# Side-chain edits in a minibinder against a Propionibacteriales nucleotidyltransferase

The starting design was a 94-residue minibinder that laid its first two helices against a largely helical surface of a nucleotidyltransferase from Propionibacteriales. The structures and binding effects described here were all computed, and none was measured.

Target sequence: MPHRPEPVAAATDLVRERFPGAQQAWLGGSVVLGGATPMSDLDITVLDATATAHRESLRHQGWPVELFVHTEASIRHFVTRNQVERKPTMARLVARGVALLSGDGGAAVRHYCDEVLRAGPAPLPAEALVGARYALSDLVDDLQAAERGPEGTAIAVETWRRTAELVLDVNGCWRGGGKWLMRELVSLDSDAGTTWAPRLDAGLSAALTGDTVPLREIAEECLALTGGRLWEGFHQAASIDGSS

Starting binder: MSREERAWSSYHSGLLALMERYDRARRALRRDPGDGEAAREVASLRARLERQAHVARRVGEETGGPPQETYEILELLLARPDGDEAIAAMRRAR

On binder helix 1, A7, W8 and Y11 packed against the target's L225, while R3 and R21 formed salt bridges with its E217 and D191. Helix 2 ran from the target's R118 past N171 and G172 to A126 and T226. Each mutant was compared with the parent, meaning the best design up to that point.

## Y11H

Y11H was predicted to leave binding about unchanged. The tyrosine had packed against the target's V170, N171 and L225, whereas the smaller histidine found no lasting partner. The binder also sat differently, so the tie did not show that the original pose could spare the tyrosine. The parent was retained.

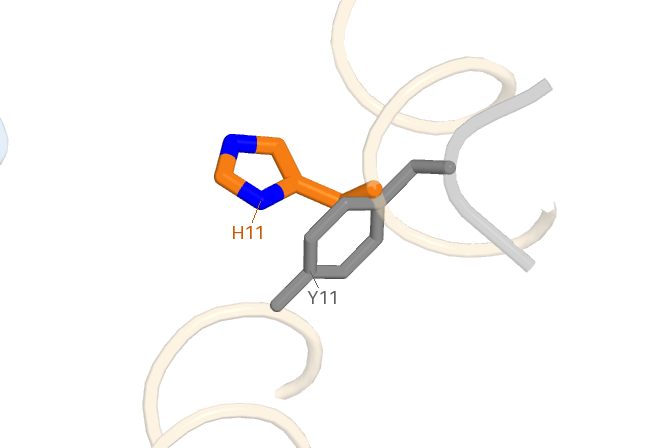
Y11H, with the old binder superposed on the new pose, the old side chain gray and the new one orange; target residues, blue in the close-ups, are too distant to appear. Dashes in these pictures mark polar contacts in a single prediction; the description keeps to bonds found in a majority of the models.

## R51D

R51D was predicted to impair binding severely. The arginine had hydrogen-bonded to the target backbone at A119 and G172 and lain against G120, P121 and G172. With aspartate, no reliable complex emerged, probably because a short, acidic side chain could neither span these segments nor donate hydrogen bonds to their carbonyls.

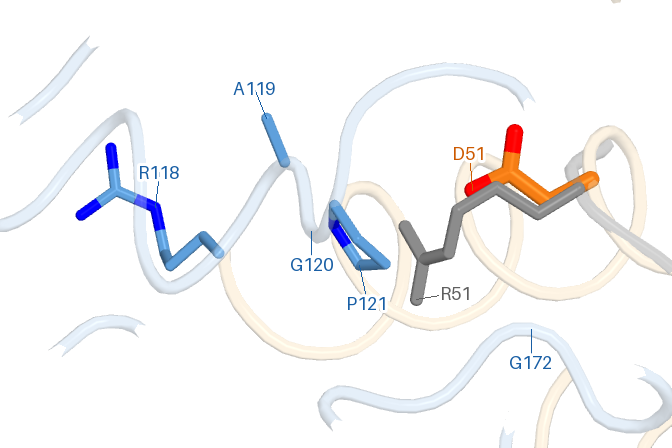
R51D superposed on the parent's pose, beside target residues R118 to P121 and G172.

## R48I

Predicted binding fell sharply with R48I. The arginine had joined a salt bridge to the target's D191 with a hydrogen bond to the backbone of N171. Isoleucine can provide neither, which may explain why the mutant had no dependable placement.

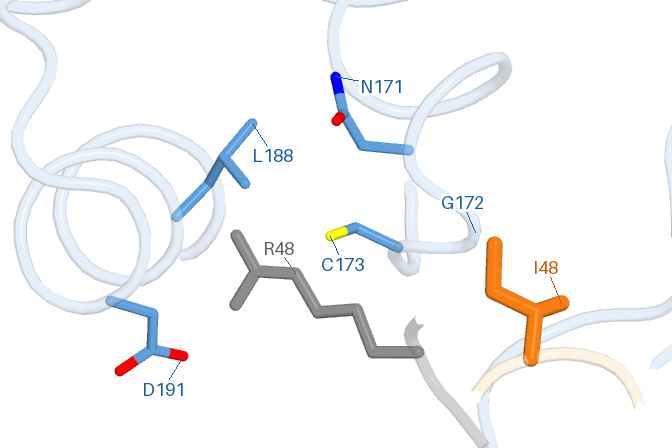
R48I near target residues N171, G172, C173, L188 and D191.

## R80Q

R80Q was predicted to diminish binding greatly, leaving the pose uncertain. The arginine lay in a binder loop without any consistent target contact, so the interface offered no explanation.

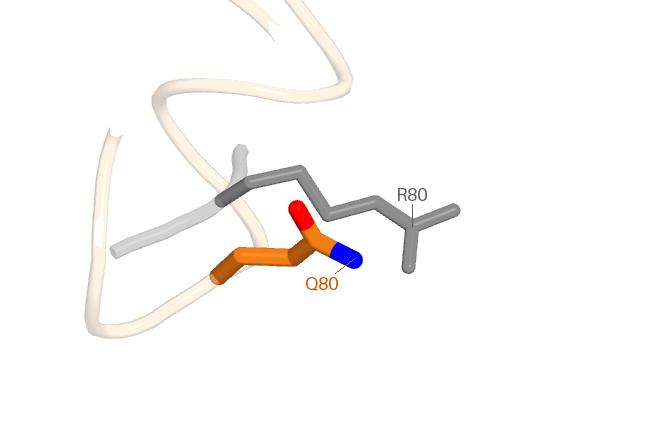
R80Q, with no target residue near enough to be drawn.

## S44D

For S44D, the prediction was a large impairment of binding. The serine had only grazed the target's R118, and the aspartate formed a salt bridge with it. Despite this and some gains elsewhere, binder Y11 lost its packing on N171, R51 its packing on P121, and H54 its hydrogen bond to the L124 backbone. The new charge pair seemed to come at the expense of the wider fit.

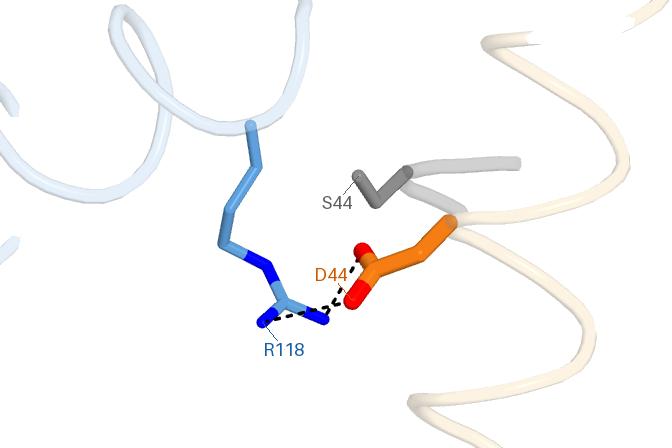
S44D beside the target's R118.

## G14L

G14L was predicted to impair binding heavily. The glycine on helix 1 had just brushed the target's A192 and T194, and leucine yielded no credible pose. The helix probably passed too close to the target to admit a branched side chain.

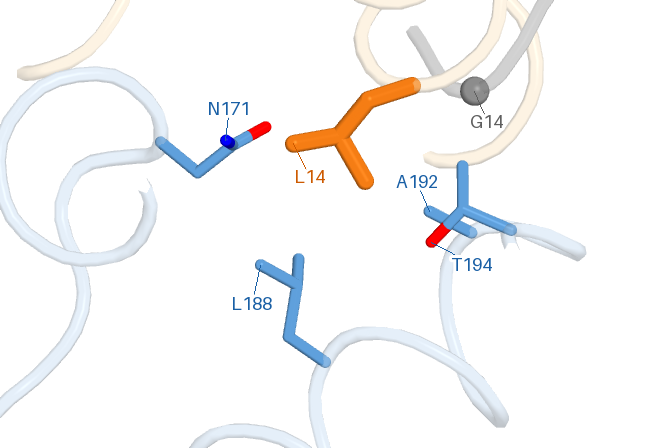
G14L superposed on the parent's pose, near target residues N171, L188, A192 and T194.

## Q52S

Q52S was predicted to diminish binding. The glutamine had both packed against the target's N171 and hydrogen-bonded to it. Serine made only glancing contact with V170 and N171, suggesting that a polar group needed more reach here.

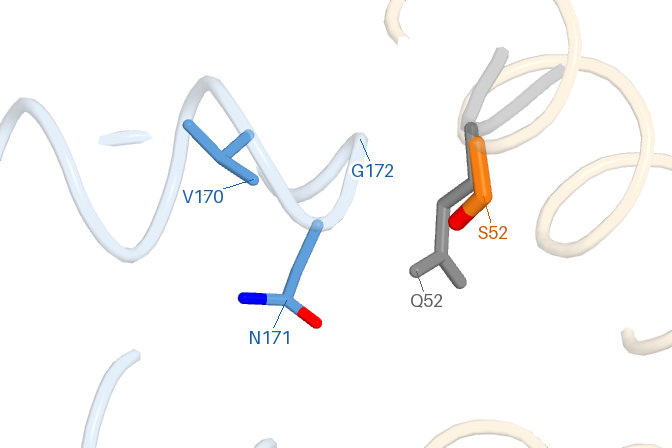
Q52S facing target residues V170, N171 and G172.

## L18Q

The edit L18Q was predicted to impair binding. Leucine had rested against the target's D191, while glutamine merely skirted N171, D191 and A192. Binder T63 gained packing on G227, but Y11 lost it on N171. The polar replacement apparently fitted this spot less snugly.

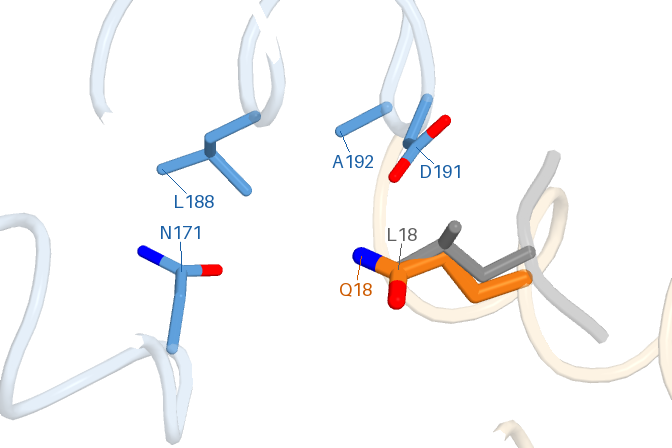
L18Q among target residues N171, L188, D191 and A192.

## G14W

Binding was predicted to diminish drastically with G14W. Where glycine had lightly met the target's A192 and T194, tryptophan, like leucine, left the binder without a reliable pose. Both results pointed to a lack of room.

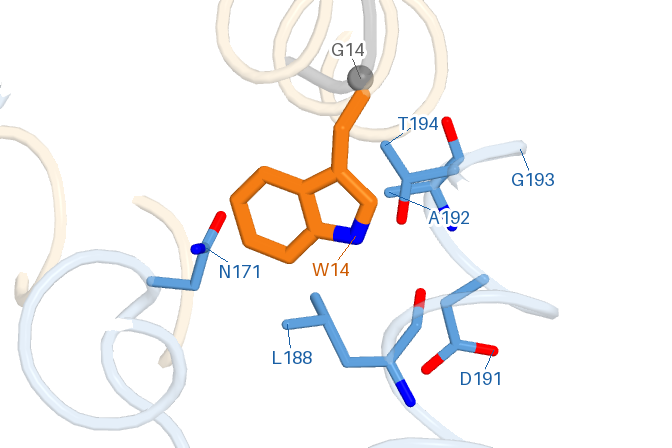
G14W superposed on the parent's pose, near target residues N171, L188 and D191 to T194.

## R21Q

R21Q was predicted to impair binding markedly. The arginine's salt bridge to the target's D191 disappeared, the neutral glutamine held no contact, and the binder adopted another pose. The charge pair may have helped to keep helix 1 in register.

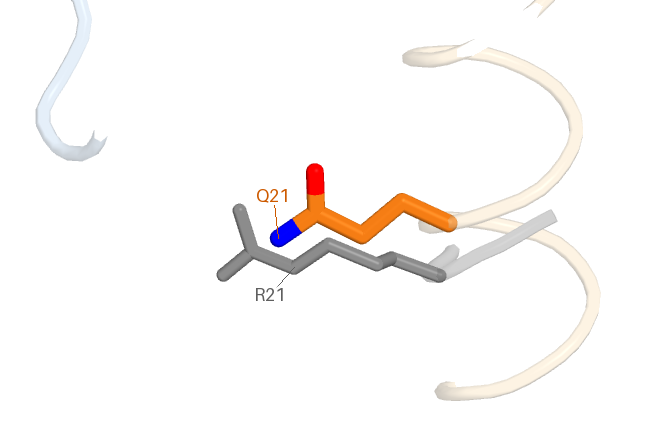
R21Q, with the old binder superposed on the new pose and no target residue close enough to be drawn.

## A43R

A43R was predicted to improve binding. The alanine on helix 2 had made no lasting target contact, but arginine reached E115 and formed a salt bridge. This evidently outweighed the loss of binder L18's packing on D191, and the mutant became the parent.

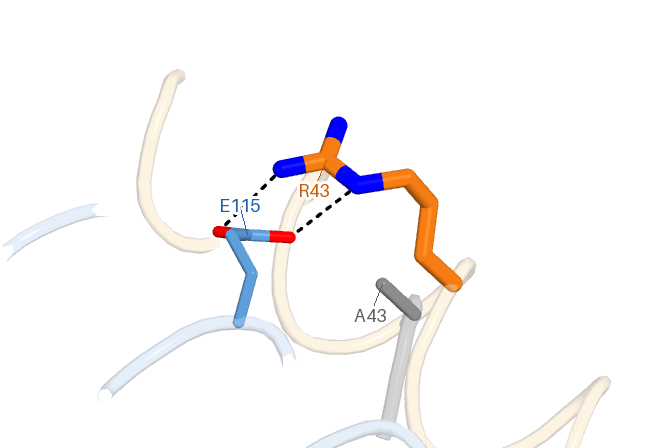
A43R beside the target's E115.

## H54N

On the new parent, H54N was predicted to diminish binding substantially. Histidine had hydrogen-bonded to the target's L124 backbone, whereas asparagine scarcely reached P123. Binder R58 picked up a bond to L124 and R51 shifted toward R118 and A119, but R40 and S44 lost their hold on R118. The shorter side chain seemed to unsettle much of helix 2.

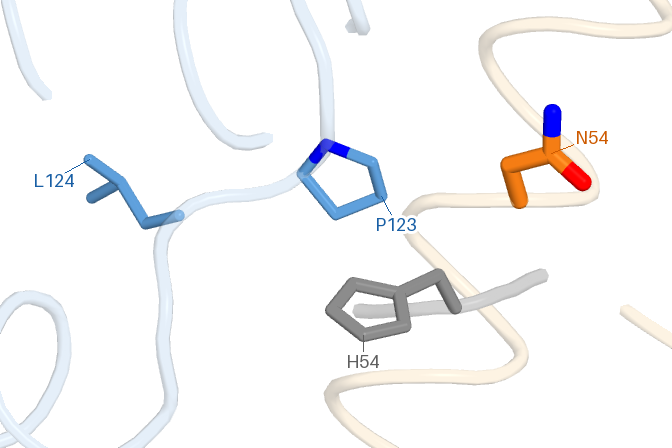
H54N next to target residues P123 and L124.

## T63H

A large impairment of binding was predicted for T63H. Threonine had skimmed the target's G227, while histidine packed on G227 and R133 and hydrogen-bonded to the latter. Other contacts rearranged, and the bonds from binder R48 and H54 to the backbone of N171 and L124 were lost. The ring may have gained its hold at the edge by displacing the center.

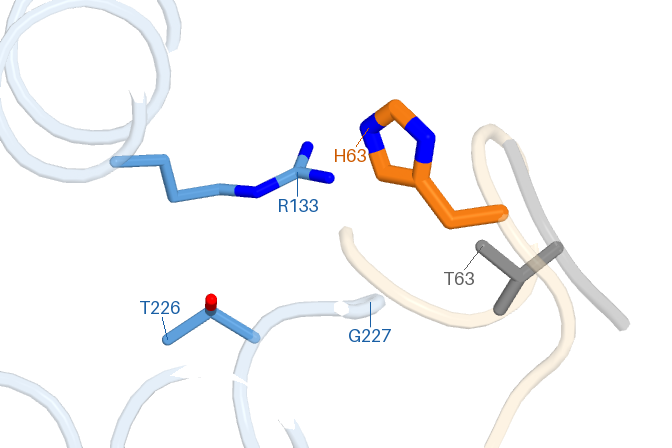
T63H near target residues R133, T226 and G227.

## R43K

R43K was predicted to impair binding strongly, although lysine preserved the salt bridge to the target's E115. Binder R6 gained salt bridges to E217 and E221, but E4 lost its packing on A224, Y11 its packing on V170, and S44 its bond to the R118 backbone. Positive charge alone was insufficient, and arginine's longer reach and broader head may have suited the pose better.

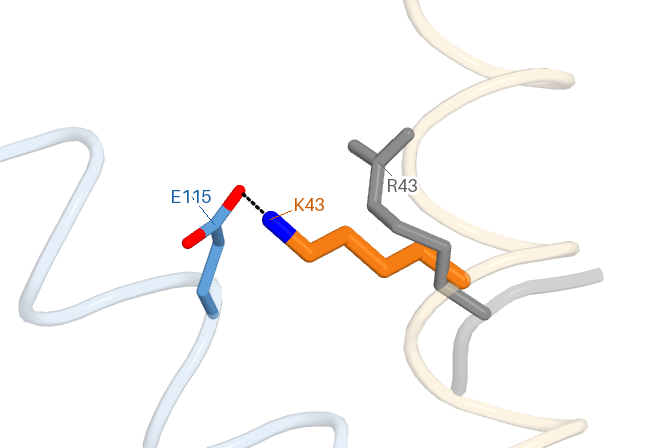
R43K beside the target's E115.

## R58L

R58L was predicted to boost binding. Arginine had packed only on the target's A126, while leucine covered both A126 and L129, and binder H54 gained packing on P123. A nonpolar side chain plausibly matched this hydrophobic patch better. The edit joined A43R in the parent.

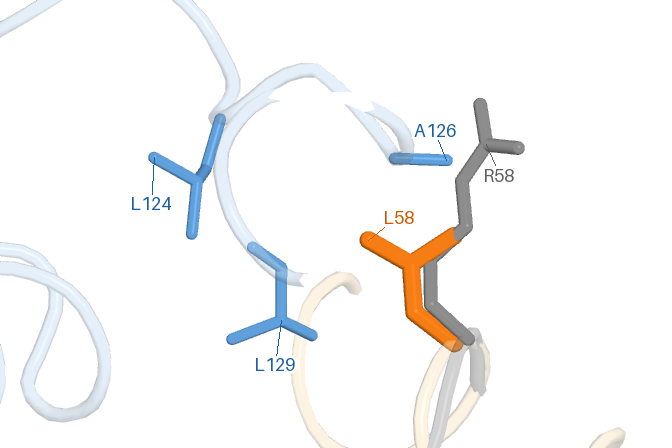
R58L near target residues L124, A126 and L129.

## P66Q

Binding was predicted to improve with P66Q, which was carried forward. Neither residue at this helix 3 position held a target contact, although binder Y11 gained a hydrogen bond to the V170 backbone. Replacing proline may have relaxed the binder's backbone, but the contacts did not establish a cause.

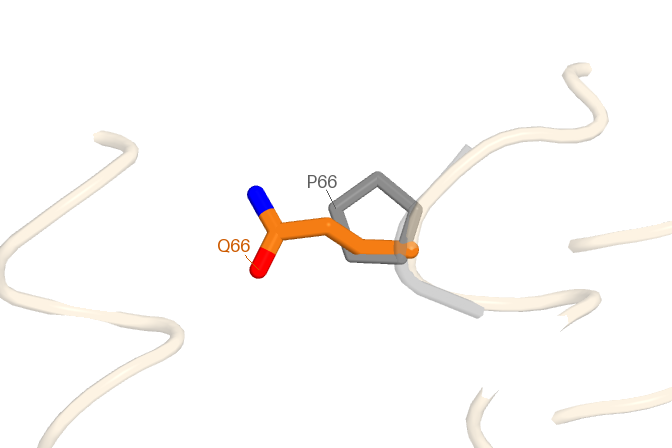
P66Q, with no target residue near enough to be drawn.

## The final design

The best design was A43R+R58L+P66Q. It was predicted to bind far better than the starting design, and its interface was modelled with confidence.

Final binder: MSREERAWSSYHSGLLALMERYDRARRALRRDPGDGEAAREVRSLRARLERQAHVARLVGEETGGQPQETYEILELLLARPDGDEAIAAMRRAR

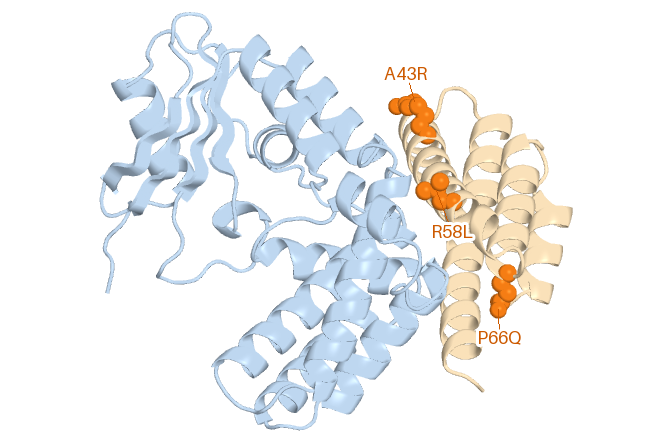
The final complex, with the target pale blue, the binder pale orange and the side chains that differ from the start as orange spheres.

## What the target wants from a binder

The predictions favored a helix 2 anchored by long polar side chains: R48 for the target's D191 and N171 backbone, R51 for the backbone of A119 and G172, Q52 for N171, and H54 for the L124 backbone. On either side, they favored arginine at binder position 43, facing E115, and leucine at 58, covering A126 and L129.

On helix 1, they favored R21 opposite the target's D191, leucine over glutamine at 18, and glycine at the apparently cramped position 14. Binder A7, W8 and Y11 covered the nonpolar surface around the target's L225, although the first two went untested and histidine at 11 fared similarly in another pose. Away from the interface, arginine at 80 and glutamine at 66 were preferred for unclear reasons.

The predictions argued against shortening the polar anchors, adding bulk at binder position 14, or treating lysine as equivalent to arginine at 43. They also disfavored aspartate at 44 and histidine at 63, whose new local interactions came with the loss of established hydrogen bonds to the target backbone.